# Designing an antibody Fv against glutaredoxin

The target is glutaredoxin from Alteromonadales: MDIMSEIEEHINNNAVIIFMKGTPEQPRCGFSATAVKALIACGETFSFIDILANPEIRAALPAYGDWPTFPQVWANGELIGGGDIVNELNQSGELKEIILEALKSAQIKNVLVDPAQIKQ

The starting Fv, numbered sequentially along each chain: VH: DVQLVESGGGLVQPGGSRKLSCAASGFTFSNYGMHWVRQAPEKGLEWVAYIRHVLAKKYYADTVKGRFTISRDNPKNTLFLQMTSLRSEDTAMYYCARKERHRKYFIDILDVWGAGTTVTVSS VL: DIQLTQSPASLAVSLGQRVTISCRASESVGRYGRYYLQWYQQKPGQPPKLLIYAASNLESGVPARFSGSGSGTDFSLNIHPVEEDDIAMYFCQQHSKYPLTFGGGTKLEIK

All structures and outcomes here come from computational predictions of the interface, not from measurements.

## Loops facing D66, E78 and E94

The first candidate carries H:R101→I (H: and L: mark the binder's heavy and light chains; target residues have no prefix). Its predicted association is disfavored relative to the baseline, the best design so far. H:R101 hydrogen-bonds to the G65 backbone and rests against D66 and W67. An isoleucine side chain cannot donate that bond, which may explain the setback, but the variant's pose is too uncertain to tell.

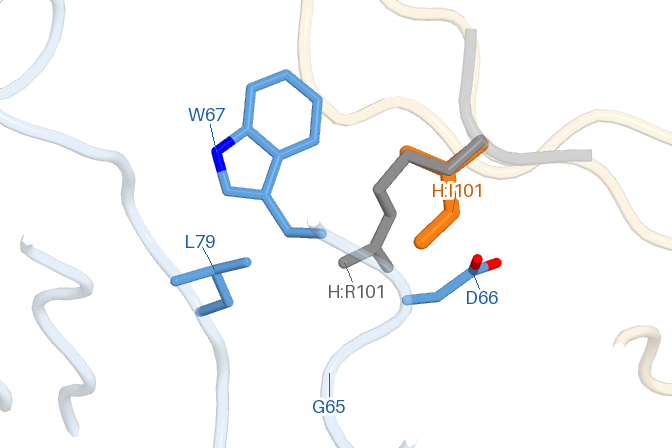
H:R101→I beside G65, D66 and W67, with the old side chain gray, the new one orange and target residues blue. Throughout, dashed lines are the polar contacts of just the one model drawn; the text goes by what most predictions agree on, which may be fewer bonds.

The L:G30→R/L:R31→K candidate is expected to bind more strongly than the baseline. L:G30 has no lasting contact, whereas arginine forms a salt bridge with E94. Next door, lysine preserves the bridge to E78. The added charge pair is a plausible source of the gain, although neither change is tested alone. Both enter the baseline.

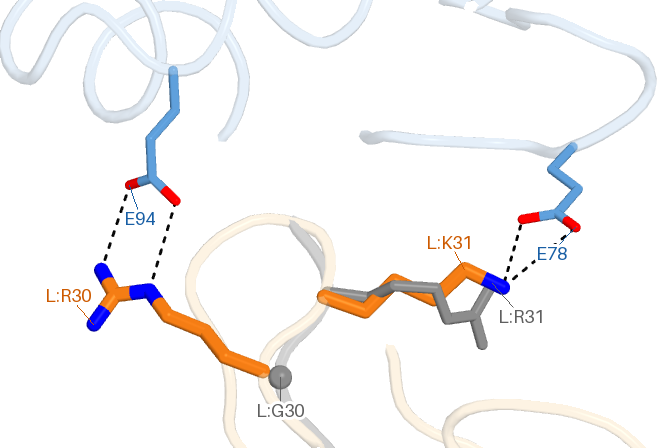
L:G30→R/L:R31→K with target residues E78 and E94.

## CDR-H2 at E8, A63 and Y64

For binding to the target, H:R52→Q is predicted to be harmful. H:R52 links two target helices through a salt bridge with E8 and a hydrogen bond to the Y64 backbone. Glutamine keeps no stable contact. Although polar, it probably lacks the reach and charge this site calls for.

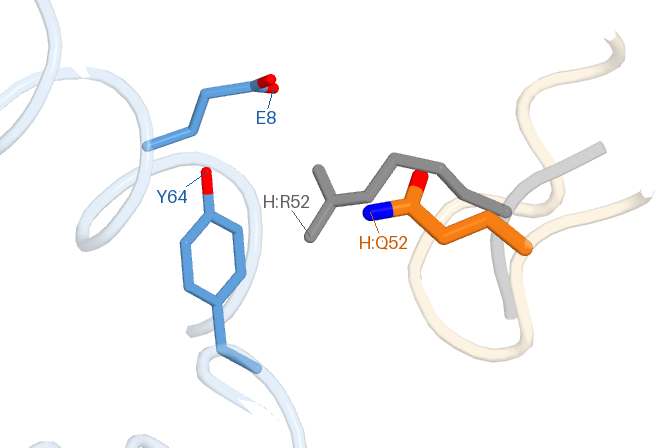
H:R52→Q with target residues E8 and Y64.

The next change is H:R52→I, and the modelled hold on the target is far looser. No reliable pose emerges. A hydrocarbon side chain can replace neither the E8 bridge nor the bond to Y64, so the result fits the same inference as for glutamine.

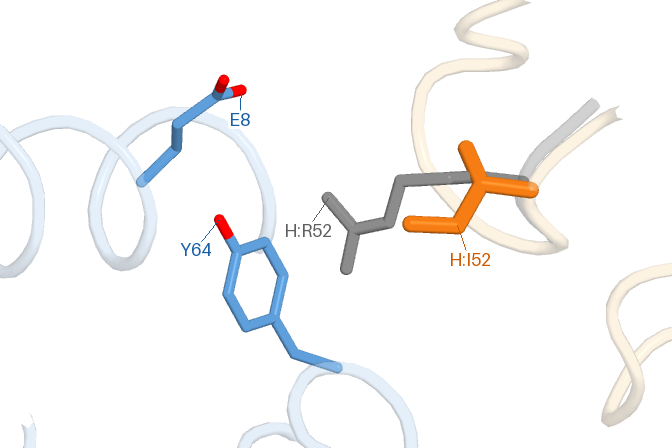
H:R52→I near target residues E8 and Y64.

For the candidate carrying H:H53→Q/L:S96→D, computed association is less favorable than the baseline's. H:H53 hydrogen-bonds to the A63 backbone, while glutamine only grazes A63 and D66. The neighboring bridge from H:R52 to E8 also disappears, a reminder that changes can disturb residues they leave in place. In CDR-L3, neither L:S96 nor its replacement steadily touches the target, though an indirect effect remains possible.

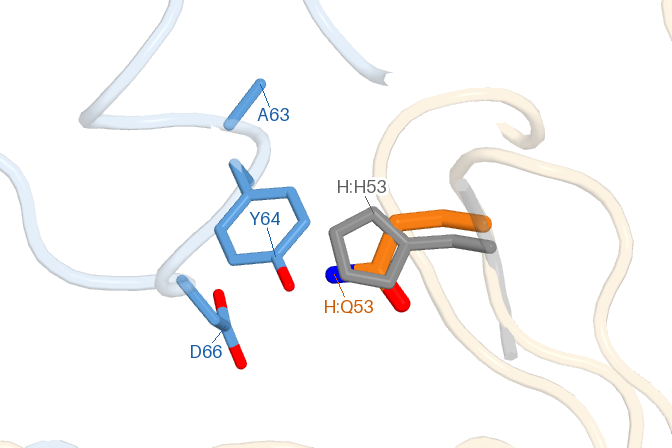
H:H53→Q beside target residues A63, Y64 and D66.

## CDR-H3 and CDR-L1 around I80

The H:F106→Y/L:G33→D candidate is predicted to bind much more weakly than the baseline. H:F106 lies against W67, L79, I80, G81 and I85, and L:G33 just brushes L89 and E94. The variant cannot be placed with confidence. Tyrosine's hydroxyl might fit poorly, or aspartate might be repelled by E94; this pairing cannot separate the two.

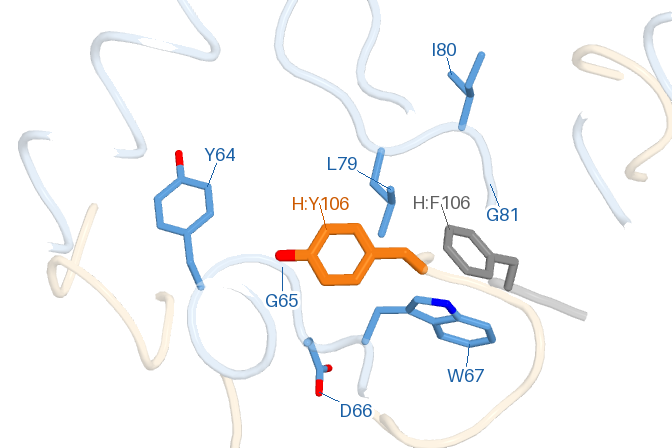
H:F106→Y, laid onto the baseline's pose, near W67, L79, I80 and G81.

The pair H:H53→Y/L:Y32→V is computed to be very harmful to binding. It removes the histidine that bonds to A63, along with a tyrosine that hydrogen-bonds to E78 and nestles against E78, I80 and I98. Valine has neither the hydroxyl nor the broad ring for that job. Without a trustworthy pose, however, either change could be responsible.

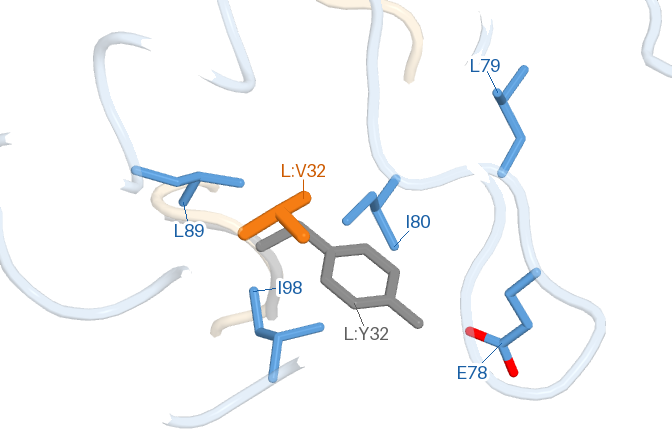
L:Y32→V, laid onto the baseline's pose, near E78, I80 and I98.

## The E8 helix and the L79–I80 strand

With H:K57→H/H:I109→V, the predicted grip on the target tightens. In CDR-H2, lysine's salt bridge with E8 gives way to a histidine that both hydrogen-bonds to E8 and leans against it. Position H:109 in CDR-H3 has no persistent contact before or after. A snug polar ring may serve better than a flexible charged chain, but valine could also help by shaping its loop. Both changes are carried forward.

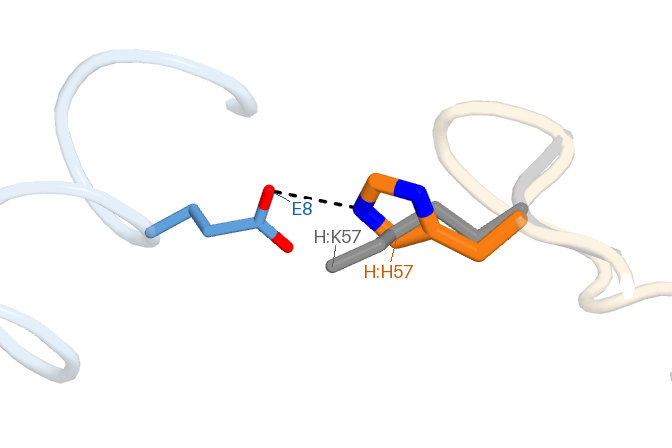
H:K57→H with target residue E8.

For the binder carrying H:F106→N, modelled association is favored over the baseline. Phenylalanine makes nonpolar contact with W67, L79, I80 and I85. Asparagine stays against W67 and hydrogen-bonds to the backbone of L79 and I80. A patch that looks hydrophobic from its side chains can still offer a strand's polar backbone, and the small amide appears to suit it. This single change joins the baseline.

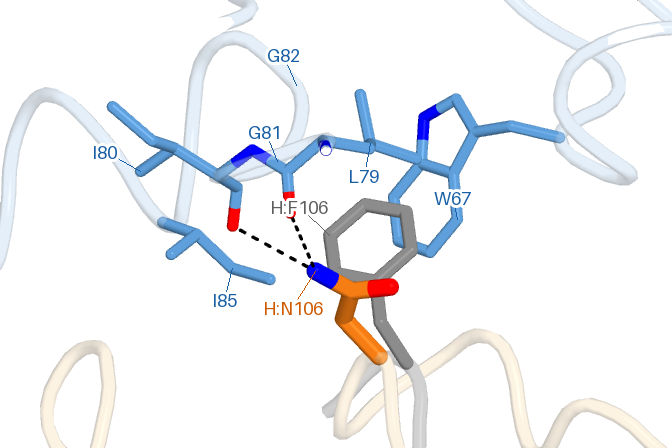
H:F106→N among target residues W67, L79, I80 and I85.

The H:L55→T/L:Y32→I candidate is expected to show weaker binding than the baseline. In CDR-H2, leucine covers M4 and E8, whereas threonine sits against Y64. On the light chain, isoleucine retains I80 but loses E78 and I98. Elsewhere, H:V54 gains contact with A63 and H:R101 with W67, while H:D108 comes close to the similarly negative D66. The lost contacts and possible repulsion seem to outweigh the gains.

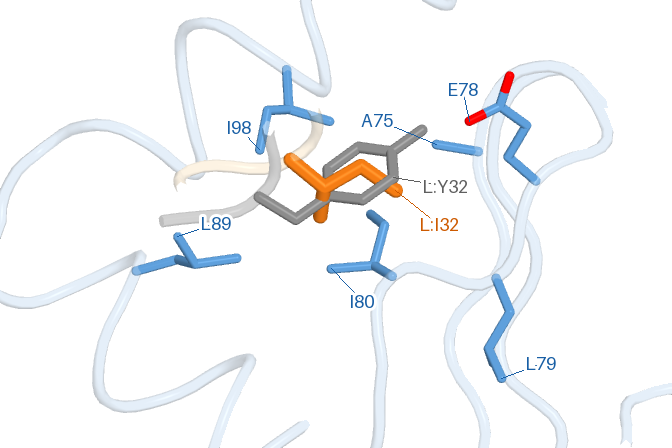
L:Y32→I with target residues E78, I80 and I98.

In the prediction, H:K104→M/L:Y32→R does substantial harm to binding. Position H:104 in CDR-H3 only skims I85 with either side chain. Arginine at L:32 trades tyrosine's hydrogen bond and packing at E78 for a salt bridge and still meets I80 and I98, while H:R101 loses its packing against D66. These contacts do not readily explain so large a drop, and a new salt bridge evidently guarantees nothing.

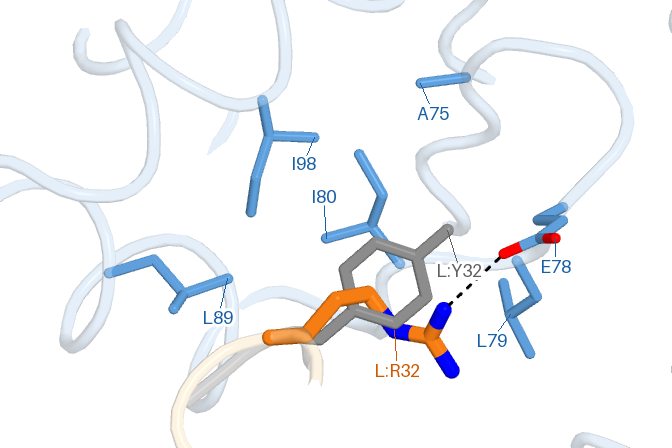
L:Y32→R beside target residues E78, I80 and I98.

The changes H:N106→F/L:K31→R restore two starting residues, and the computed hold loosens. Phenylalanine touches W67 and L79 but gives up the backbone hydrogen bonds. Either basic residue at L:31 bridges to E78. Since H:F106→N helps on its own, its reversal is the likelier cause.

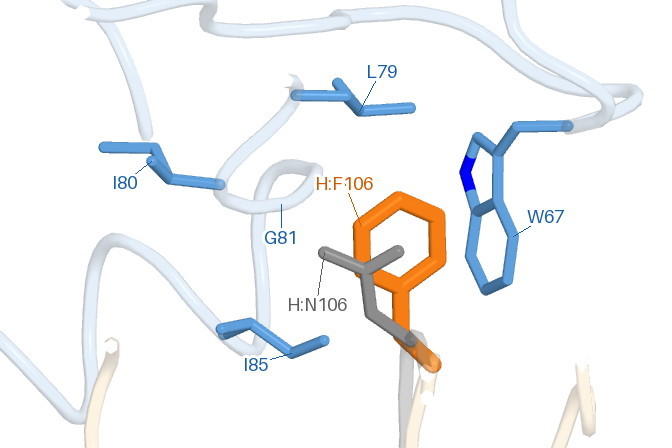
H:N106→F near target residues W67, L79 and I80.

For the candidate with H:L55→Y/L:Y32→V, predicted association is strongly disfavored relative to the baseline. Its placement on the target is uncertain. A bulky ring may crowd leucine's site at M4 and E8, and valine again cannot supply tyrosine's bond to E78. Every candidate replacing L:Y32 fares worse, but each includes a second change, so the evidence is only suggestive.

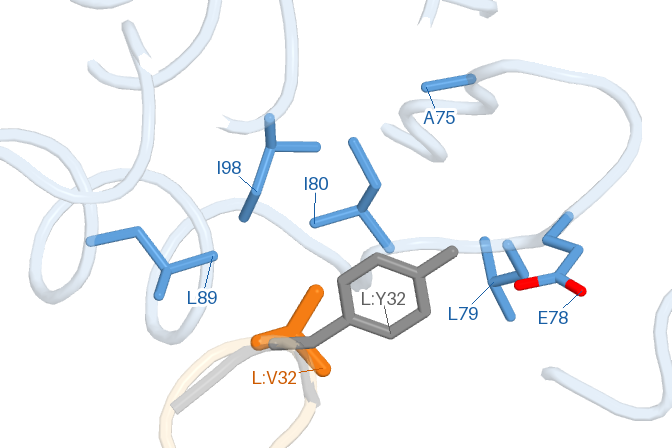
L:Y32→V, superimposed on the baseline's pose, with E78, I80 and I98.

## CDR-H2 over M4 and E8

The H:L55→S candidate is predicted to bind less strongly than the baseline. Where leucine presses against M4 and E8, serine makes only glancing contact with them and with Y64. H:D108 again approaches D66. Together with the threonine and tyrosine candidates, this isolated change suggests that the site prefers a medium-sized nonpolar side chain.

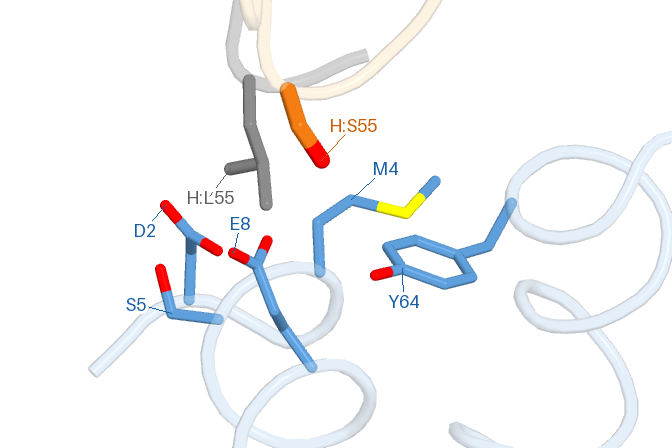
H:L55→S with target residues M4, E8 and Y64.

Tried again on the present baseline, H:R52→I is very damaging to modelled binding. Isoleucine makes no sustained contact, forfeiting arginine's links to E8 and Y64. The changes adopted in between, including the histidine that also engages E8, apparently cannot compensate.

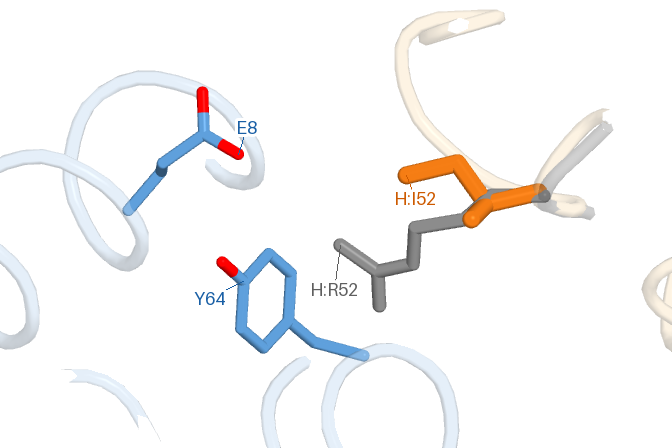
H:R52→I beside target residues E8 and Y64.

## CDR-H3 along G65–P68

Under H:H53→F/H:R103→W, the expected hold on the target becomes much looser. Phenylalanine rests on A63 without histidine's backbone hydrogen bond. H:R103 forms a salt bridge with D66 and lies along W67 and P68; tryptophan keeps P68 and bonds to the D66 backbone, but loses the bridge and the W67 contact. Aromatic bulk seems a poor substitute for the original polar interactions, though each change's share is unknown.

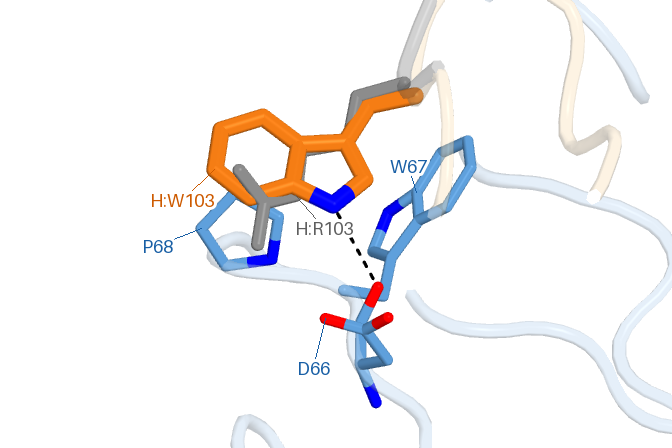
H:R103→W with target residues D66, W67 and P68.

For the binder carrying H:H57→N/H:R101→H, computed association is far less favorable than the baseline's. Asparagine scarcely reaches E8, losing histidine's hydrogen bond and close fit. Histidine at H:101 remains against D66 but no longer bonds to G65. H:R52 also loses its bond to Y64, while H:L55 picks up S5. The combined loss of hydrogen bonds plausibly accounts for the decline.

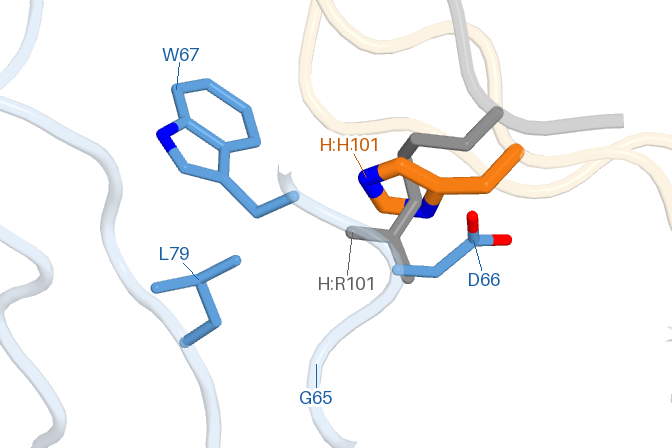
H:R101→H near target residues G65, D66 and W67.

## The whole interface

The best design carries H:K57→H/H:F106→N/H:I109→V/L:G30→R/L:R31→K. It is predicted to bind far better than the starting Fv, and its interface is modelled with confidence.

Its sequence: VH: DVQLVESGGGLVQPGGSRKLSCAASGFTFSNYGMHWVRQAPEKGLEWVAYIRHVLAHKYYADTVKGRFTISRDNPKNTLFLQMTSLRSEDTAMYYCARKERHRKYNIDVLDVWGAGTTVTVSS VL: DIQLTQSPASLAVSLGQRVTISCRASESVRKYGRYYLQWYQQKPGQPPKLLIYAASNLESGVPARFSGSGSGTDFSLNIHPVEEDDIAMYFCQQHSKYPLTFGGGTKLEIK

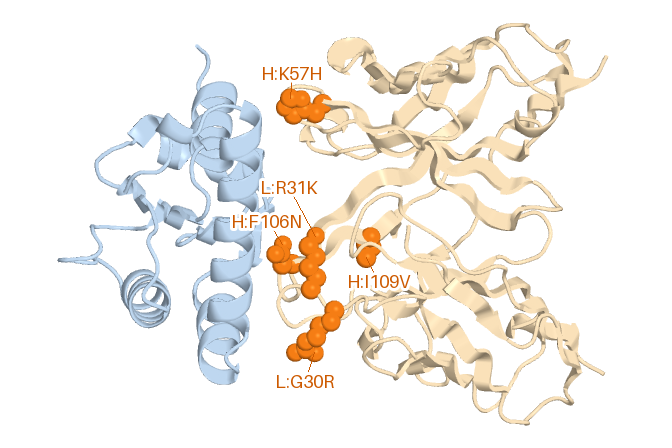
The final complex, with the target pale blue, the binder pale orange and side chains that differ from the start as orange spheres.

The predictions favor a binder that meets this target's acidic residues with well-placed positive charges: H:R52 at E8, H:K99 and H:R103 at D66, L:R30 at E94, L:K31 at E78 and L:R34 at E88. Among these, H:R52 has the most direct support, while H:K99 and L:R34 are never varied.

They also favor side chains that hydrogen-bond to the target's backbone: histidine at H:53 for A63, arginines at H:52 and H:101 for Y64 and G65, and asparagine at H:106 for L79 and I80. Nonpolar H:V54 and H:L55 cover M4, while polar rings combine packing with hydrogen bonding, H:H57 at E8 and L:Y32 at E78 beside I80 and I98.

Single changes argue against giving up arginine at H:52 or H:101, shrinking H:L55 to serine, or keeping phenylalanine at H:106. Paired changes add more tentative warnings against replacing H:H53, H:R103 or L:Y32, and acidic side chains near D66 or E94 may also be best avoided.